# Side-chain changes in a minibinder for a DnaB helicase-like protein

The target is a DnaB helicase-like protein from Actinomycetes.

Target sequence: MQEPVRFAGFASPVSPTPEELRAWAADPTAGAPQIAAQWDLLLADDPLMPTLVELAADPMCPKRTFALHCLYLYAADAVRTGFRAHPKRKVRKLLDRADSLGDAWVSLWVHNTKALISDPDLFDYKEWCQGGLARRPRRL

Starting binder sequence: ARPLKVSEEEARRLLREVSAEIDVLLAKIDATPGDSPDAKRRRKDYADQILDLARQFPRRVFIGPDDQ

Modelled complex:
Amino acid sequence: MQEPVRFAGFASPVSPTPEELRAWAADPTAGAPQIAAQWDLLLADDPLMPTLVELAADPMCPKRTFALHCLYLYAADAVRTGFRAHPKRKVRKLLDRADSLGDAWVSLWVHNTKALISDPDLFDYKEWCQGGLARRPRRL
Amino acid sequence: ARPLKVSEEEARRLLREVSAEIDVLLAKIDATPGDSPDAKRRRKDYADQILDLARQFPRRVFIGPDDQ
């Protein structure tokens, strides 16, 4: 009889690997590392975005909503900085790959991000950066 | 994993410092309710400051492309 999969931890919580992030995300009992309230801002950056997209697209992922929140943070940072933080070409490539997964949550994120790119005045901090859109991941 | 240009201990300290500054700005957003154009403008200004602070952290702790 197999024991339940346990979270193995982060060797360096400020610089997690994709494998460590996947292991943490798969553990429904694992909380965020006790290093700072804004750990999400650290993760929502180019090196981990492909992993975060995969996690947000997985209906069985215990941290799916957290991953989706990181996607919205990334998009907001890209647009609000005029793509200085994340070049537009990289963002569009990520959006195309994410949309191809066919997941409803991720496809809505792609749609909302394209709308924000076209009209940055749609930005609202509570919706994009405090989890508002991520808590409502589907259209009604 | 991204390579650090500072120790793990220093990176954690800097993250806490940035997070504390962001918490102050979050409180200002919460204290600015409503949908008037003025309230939206003030919240936008605070949000821009938060994002600027968040971007400072990676620049201070990670080796960037120019440093490699």

Every structure and outcome here is a computed prediction, and none comes from measurement.

## 1. R12->D + L15->W + R55->H

Problem: The starting binder is the first template, the design that a mutant is built on and compared with. Its R12 touches target P13 and I35, its L15 lies on target I35 and A36, and its R55 pairs with target D77. What does R12->D + L15->W + R55->H do?

Solution: The mutant comes out about level in the prediction, so the template stays. Binder D12 only grazes target I35, but W15 reaches target Q38, L42 and the A37 backbone, and H55 hydrogen-bonds to target D77. Gains and losses may cancel.

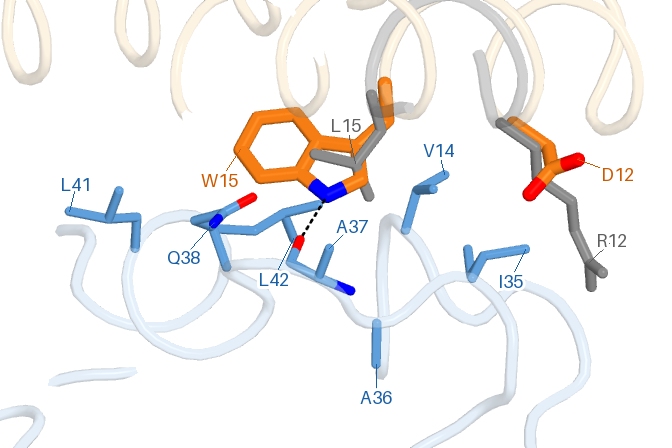
L15->W and R12->D near target I35, Q38 and L42, with old side chains gray, new ones orange and target residues blue. Here and below, any dashes link polar atoms that lie close in one sampled model; the text follows the consensus of the predictions, so the two can differ.

## 2. K44->L + D52->A

Problem: In the binder's second helix, K44 brushes target R80 and D52 has no lasting contact. How does K44->L + D52->A fare?

Solution: It comes out far ahead in the prediction and becomes the template. Binder L44 rests on target F123, while A52 finds no regular partner. Trading a positive charge near an arginine for hydrophobic packing plausibly helps, though either change could contribute.

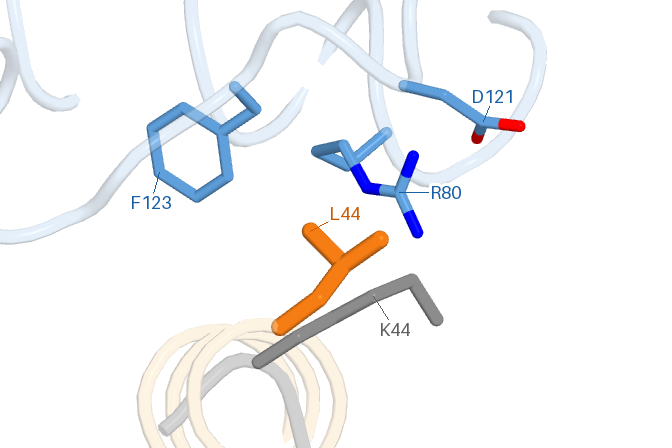
K44->L beside target R80, D121 and F123.

## 3. L15->T

Problem: Binder L15, in the first helix, nestles against target I35, A36 and L42. What follows from L15->T?

Solution: In the prediction, this mutant comes out far behind. The binder shifts, and its T15 touches target A37 instead. Threonine is probably too short and polar to cover this hydrophobic patch.

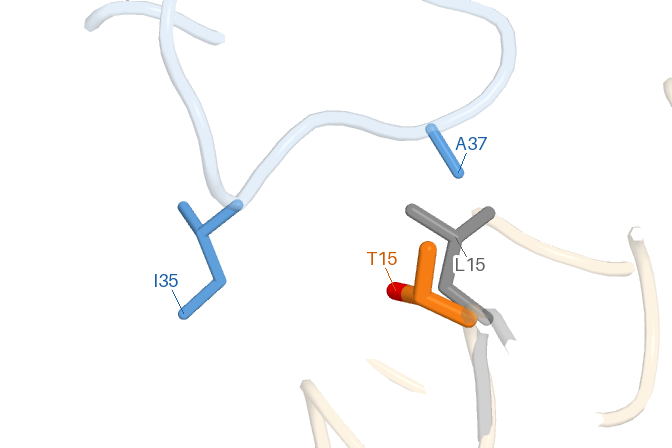
L15->T in superimposed binders, with target I35 and A37.

## 4. R12->K + I29->D + D48->W

Problem: Binder R12 now grazes target V14 and I35, I29 lies on target Y125, and D48 forms a salt bridge with target R80. Where does R12->K + I29->D + D48->W land?

Solution: It comes out ahead in the prediction, and all three changes enter the template. Binder W48 lies against target R80 and F123, K12 meets target I35, and D29 skims target K126. A broad aromatic ring suits arginine and phenylalanine neighbors, but its share of the gain is not isolated.

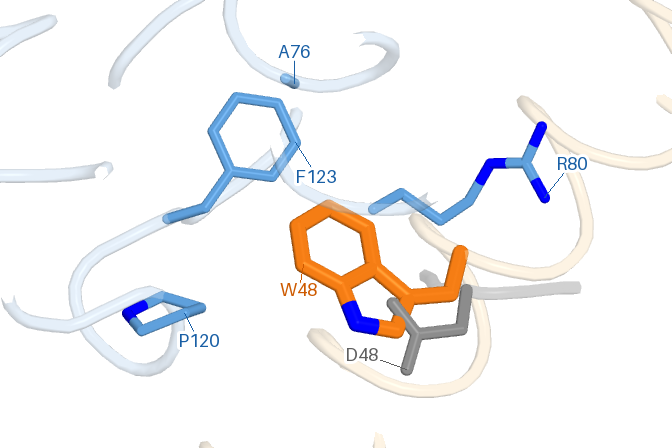
D48->W among target A76, R80, P120 and F123.

## 5. D29->A

Problem: Binder D29 makes only glancing contact with target K126. What is the effect of D29->A?

Solution: The alanine mutant comes out far behind in the prediction, with no reliable placement on the target. Lost charge attraction may matter, but so faint a contact does not explain so large a drop.

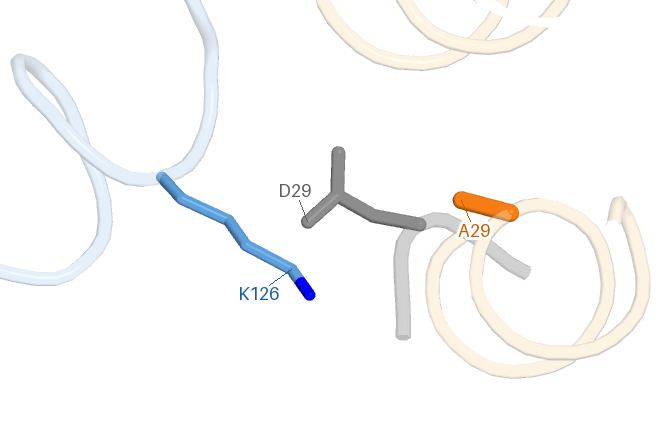
D29->A next to target K126.

## 6. L15->F + D30->A

Problem: Binder L15 covers target I35 and A36, and D30 forms a salt bridge with target K126. What happens with L15->F + D30->A?

Solution: The pair comes out far behind in the prediction. The binder moves, its F15 sits on target Q38, and the salt bridge is gone. Either a poorly fitting ring or the missing charge could be responsible.

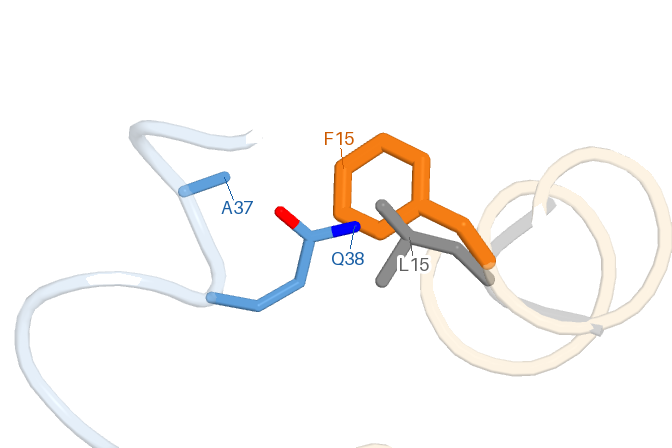
L15->F in superimposed binders, with target A37 and Q38.

## 7. R2->A + A11->S + L51->T

Problem: Binder R2 engages target S15, D45 and P47, A11 touches target V14, and L51 sits against target A76, D77 and R80. How does R2->A + A11->S + L51->T compare?

Solution: It comes out far behind the template in the prediction, and its position is uncertain. Removing a charge pair while making nonpolar contact residues polar may be too costly, though the effects cannot be separated.

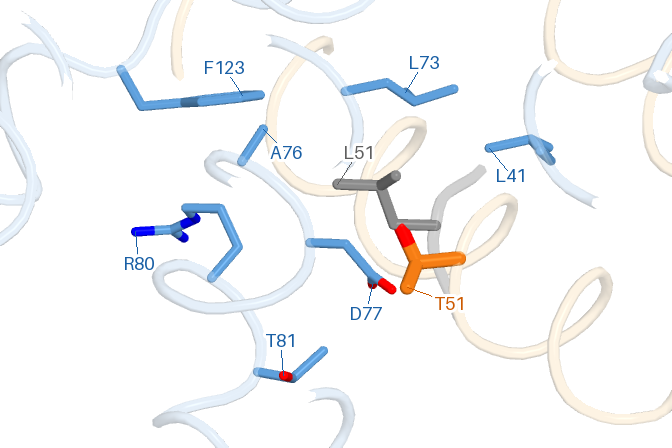
L51->T facing target A76, D77 and R80.

## 8. L4->N + L15->S + R43->K

Problem: Binder L4 touches target V14, L15 covers target I35 and A36, and R43 pairs with target D124. What comes of L4->N + L15->S + R43->K?

Solution: The prediction has it coming out far behind. Binder N4 hydrogen-bonds to target S12, and binder S15 to target A37 and Q38, but salt bridges from binder positions 2 and 43 vanish. New hydrogen bonds compete with water and probably cannot repay those losses.

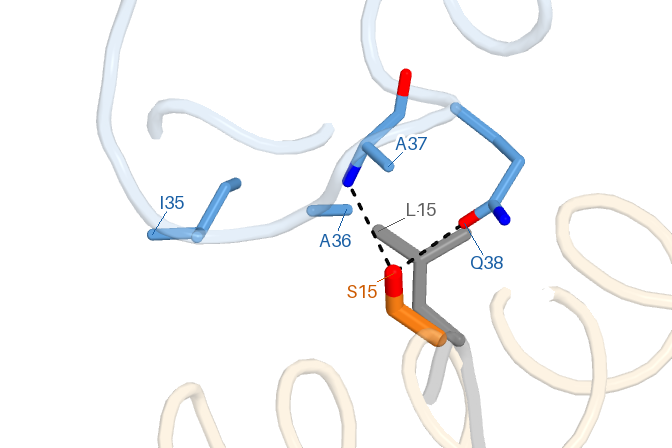
L15->S in superimposed binders, with target I35, A36, A37 and Q38.

## 9. I22->H + D30->Y

Problem: Binder I22 leans on target Q38 and L41, while D30 pairs with target K126. What does I22->H + D30->Y bring?

Solution: This mutant comes out far behind in the prediction and has no dependable docked structure. Histidine is more polar than isoleucine, and tyrosine cannot supply the negative charge, so both changes are plausible causes.

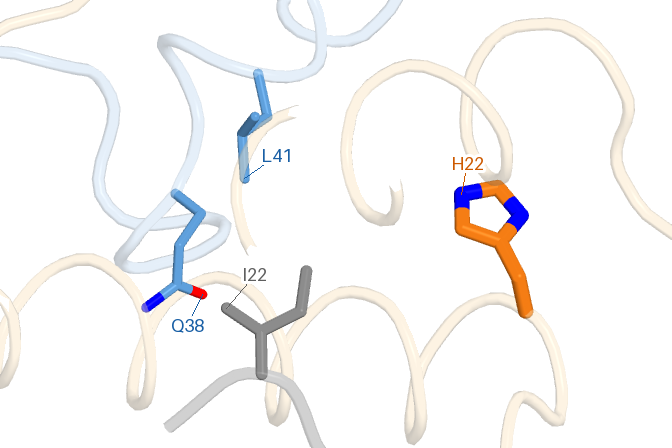
I22->H overlaid on the template's pose, near target Q38 and L41.

## 10. A11->G

Problem: The methyl group of binder A11 meets target V14. How does A11->G turn out?

Solution: Glycine comes out far behind in the prediction, leaving the binder without a convincing placement. It removes the methyl contact and also tends to loosen helices, so packing and fold may both suffer.

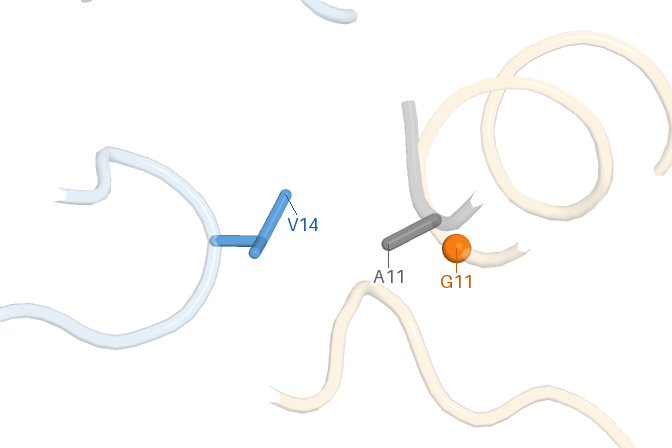
A11->G overlaid on the template's pose, beside target V14.

## 11. L15->I + A47->I + I50->Y

Problem: Binder L15 contacts target I35 and A36, A47 contacts target F123 and Y125, and I50 shares that tyrosine. What about L15->I + A47->I + I50->Y?

Solution: Together they come out far behind in the prediction. No trustworthy complex emerges. Larger side chains may crowd the target's aromatic patch, and isoleucine may fit position 15 less well than leucine.

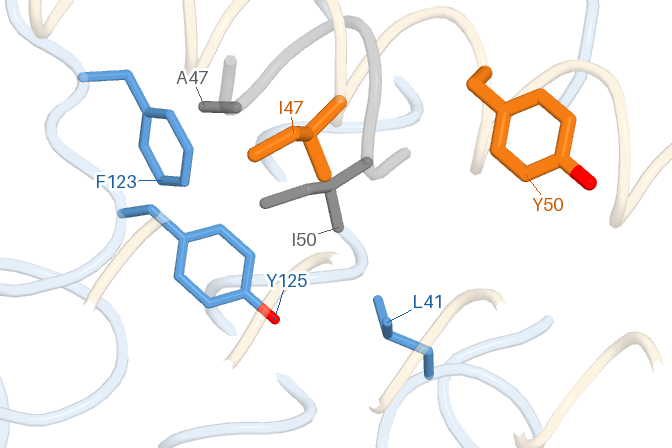
I50->Y and A47->I overlaid on the template's pose, near target L41, F123 and Y125.

## 12. R43->N

Problem: Binder R43 forms a salt bridge with target D124. Where does R43->N leave the design?

Solution: It comes out far behind in the prediction. Binder N43 keeps no stable contact, which suggests that reaching target D124 takes a long, positively charged side chain.

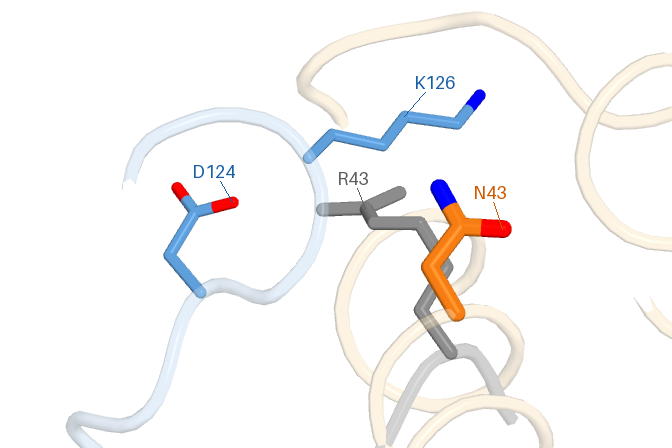
R43->N near target D124 and K126.

## 13. L15->F + I22->F + R43->E

Problem: Binder L15 rests on target I35 and A36, I22 on target Q38 and L41, and R43 pairs with target D124. What results from L15->F + I22->F + R43->E?

Solution: In the prediction the mutant comes out far behind, with its docking unresolved. Glutamate would be expected to repel target D124, and the rings may add crowding.

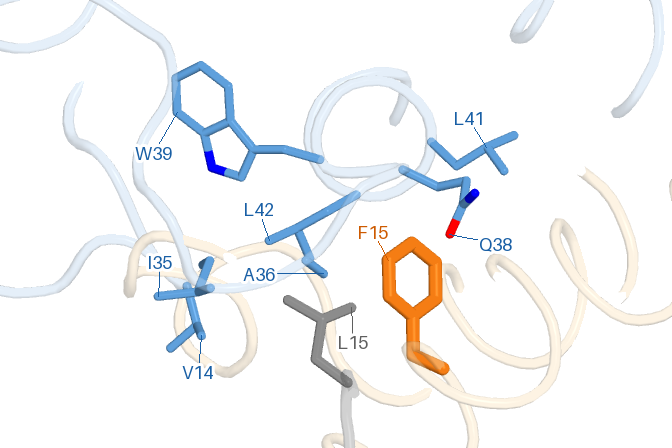
L15->F overlaid on the template's pose, among target I35, A36, Q38 and L42.

## 14. D29->I + W48->D

Problem: Binder D29 skims target K126, and W48 spans target R80 and F123. How does D29->I + W48->D perform?

Solution: Restoring these starting residues comes out far behind in the prediction. Binder I29 regains target Y125 and D48 pairs with target R80, but distant contacts with target V14 and I35 are lost. The D29 and W48 combination thus appears to matter in mutant 4's gain.

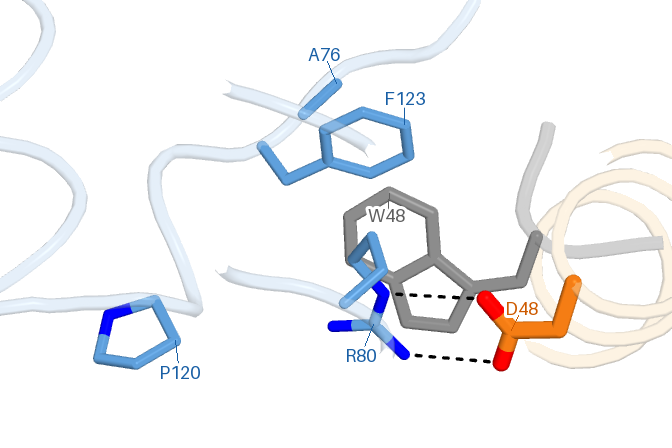
W48->D among target A76, R80, P120 and F123.

## 15. A52->D

Problem: Binder A52 lies just within reach of target R80. What does A52->D do?

Solution: Aspartate comes out far behind in the prediction. It forms a salt bridge with target R80, but binder L51 loses its contact with that arginine. The charge may draw the arginine away from better packing, suggesting that D52->A contributes to mutant 2's gain.

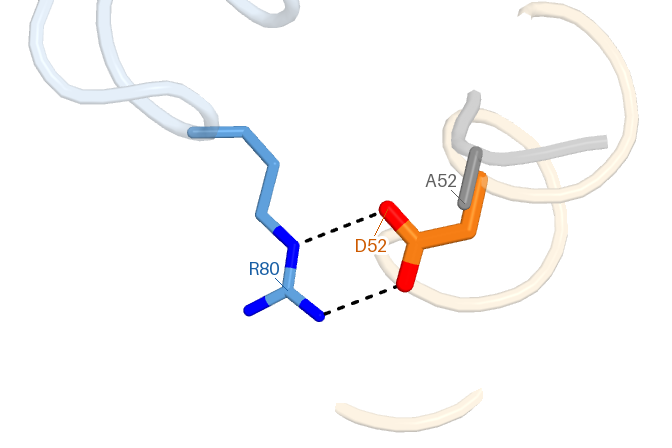
A52->D beside target R80.

## 16. P58->K

Problem: Binder P58, late in the second helix, lightly touches target D45. How does P58->K fare?

Solution: The mutant comes out ahead in the prediction and becomes the template. Binder K58 forms a salt bridge with target D45, hydrogen-bonds to the backbone of target L41 and A44, and lies along target L42. Lysine's reach and charged tip, which proline lacks, likely explain the gain.

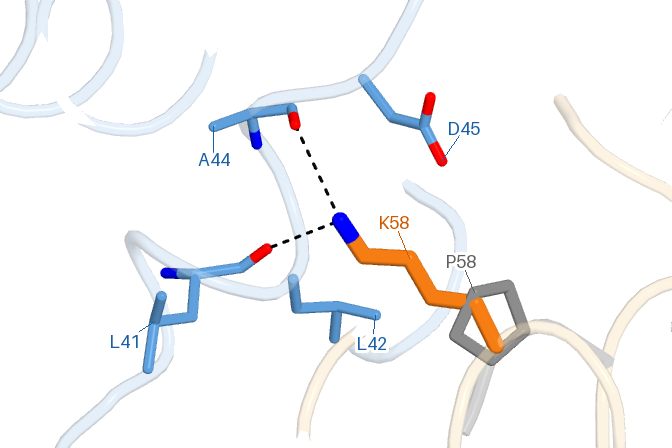
P58->K with target L41, L42, A44 and D45.

## 17. R43->K + L51->R

Problem: Binder R43 pairs with target D124, and L51 fits against target A76, D77 and R80. What follows from R43->K + L51->R?

Solution: These changes come out far behind in the prediction, and no reliable arrangement appears. Binder R51 may crowd or repel target R80. Lysine at position 43, which misses its partner in mutant 8, could also contribute.

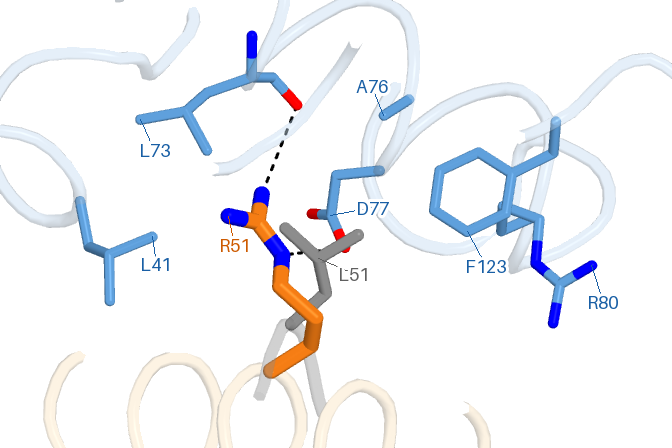
L51->R facing target L73, A76, D77 and R80.

## 18. R2->K

Problem: In the binder's opening loop, R2 makes a backbone hydrogen bond to target S15, pairs with target D45 and touches target P47. What is the effect of R2->K?

Solution: Mutant and template come out about even in the prediction, so R2 stays. Lysine keeps the same partners, suggesting that either positive side chain serves here.

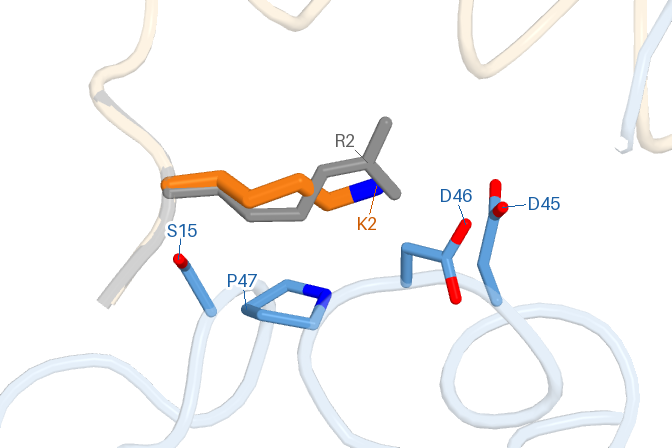
R2->K near target S15, D45 and P47.

## What the predictions favor

The best design is mutant 16, which comes out far ahead of the start in the prediction. It carries R12->K + I29->D + K44->L + D48->W + D52->A + P58->K.

Final sequence: ARPLKVSEEEAKRLLREVSAEIDVLLAKDDATPGDSPDAKRRRLDYAWQILALARQFKRRVFIGPDDQ

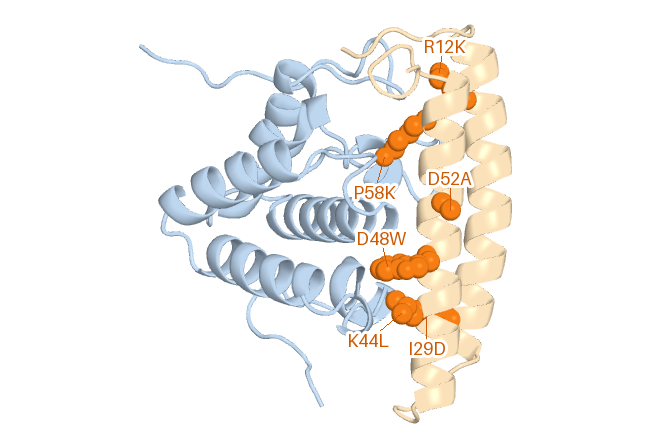
The final complex, with the target pale blue, the binder pale orange and side chains that differ from the start as orange spheres.

The predictions favor closely fitted nonpolar side chains on both binder helices. On the first, A11 meets target V14, L15 covers target I35 and A36, and I22 touches target L41. On the second, L44, A47, W48, I50 and L51 spread over target R80, F123 and Y125. Of these, only positions 11 and 15 are tested singly.

Around this core, they favor complementary charges: arginine or lysine at binder position 2 and lysine at 58 for target D45, arginine at 43 for target D124, and aspartates at 29 and 30 near target K126.

They disfavor glycine at binder position 11, small polar residues at 15, alanine at 29, asparagine at 43 and aspartate at 52, even though that aspartate adds a salt bridge. On the weaker evidence of combined changes, they also disfavor rings at 22, extra bulk at 47 and 50, and polar or charged residues at 51.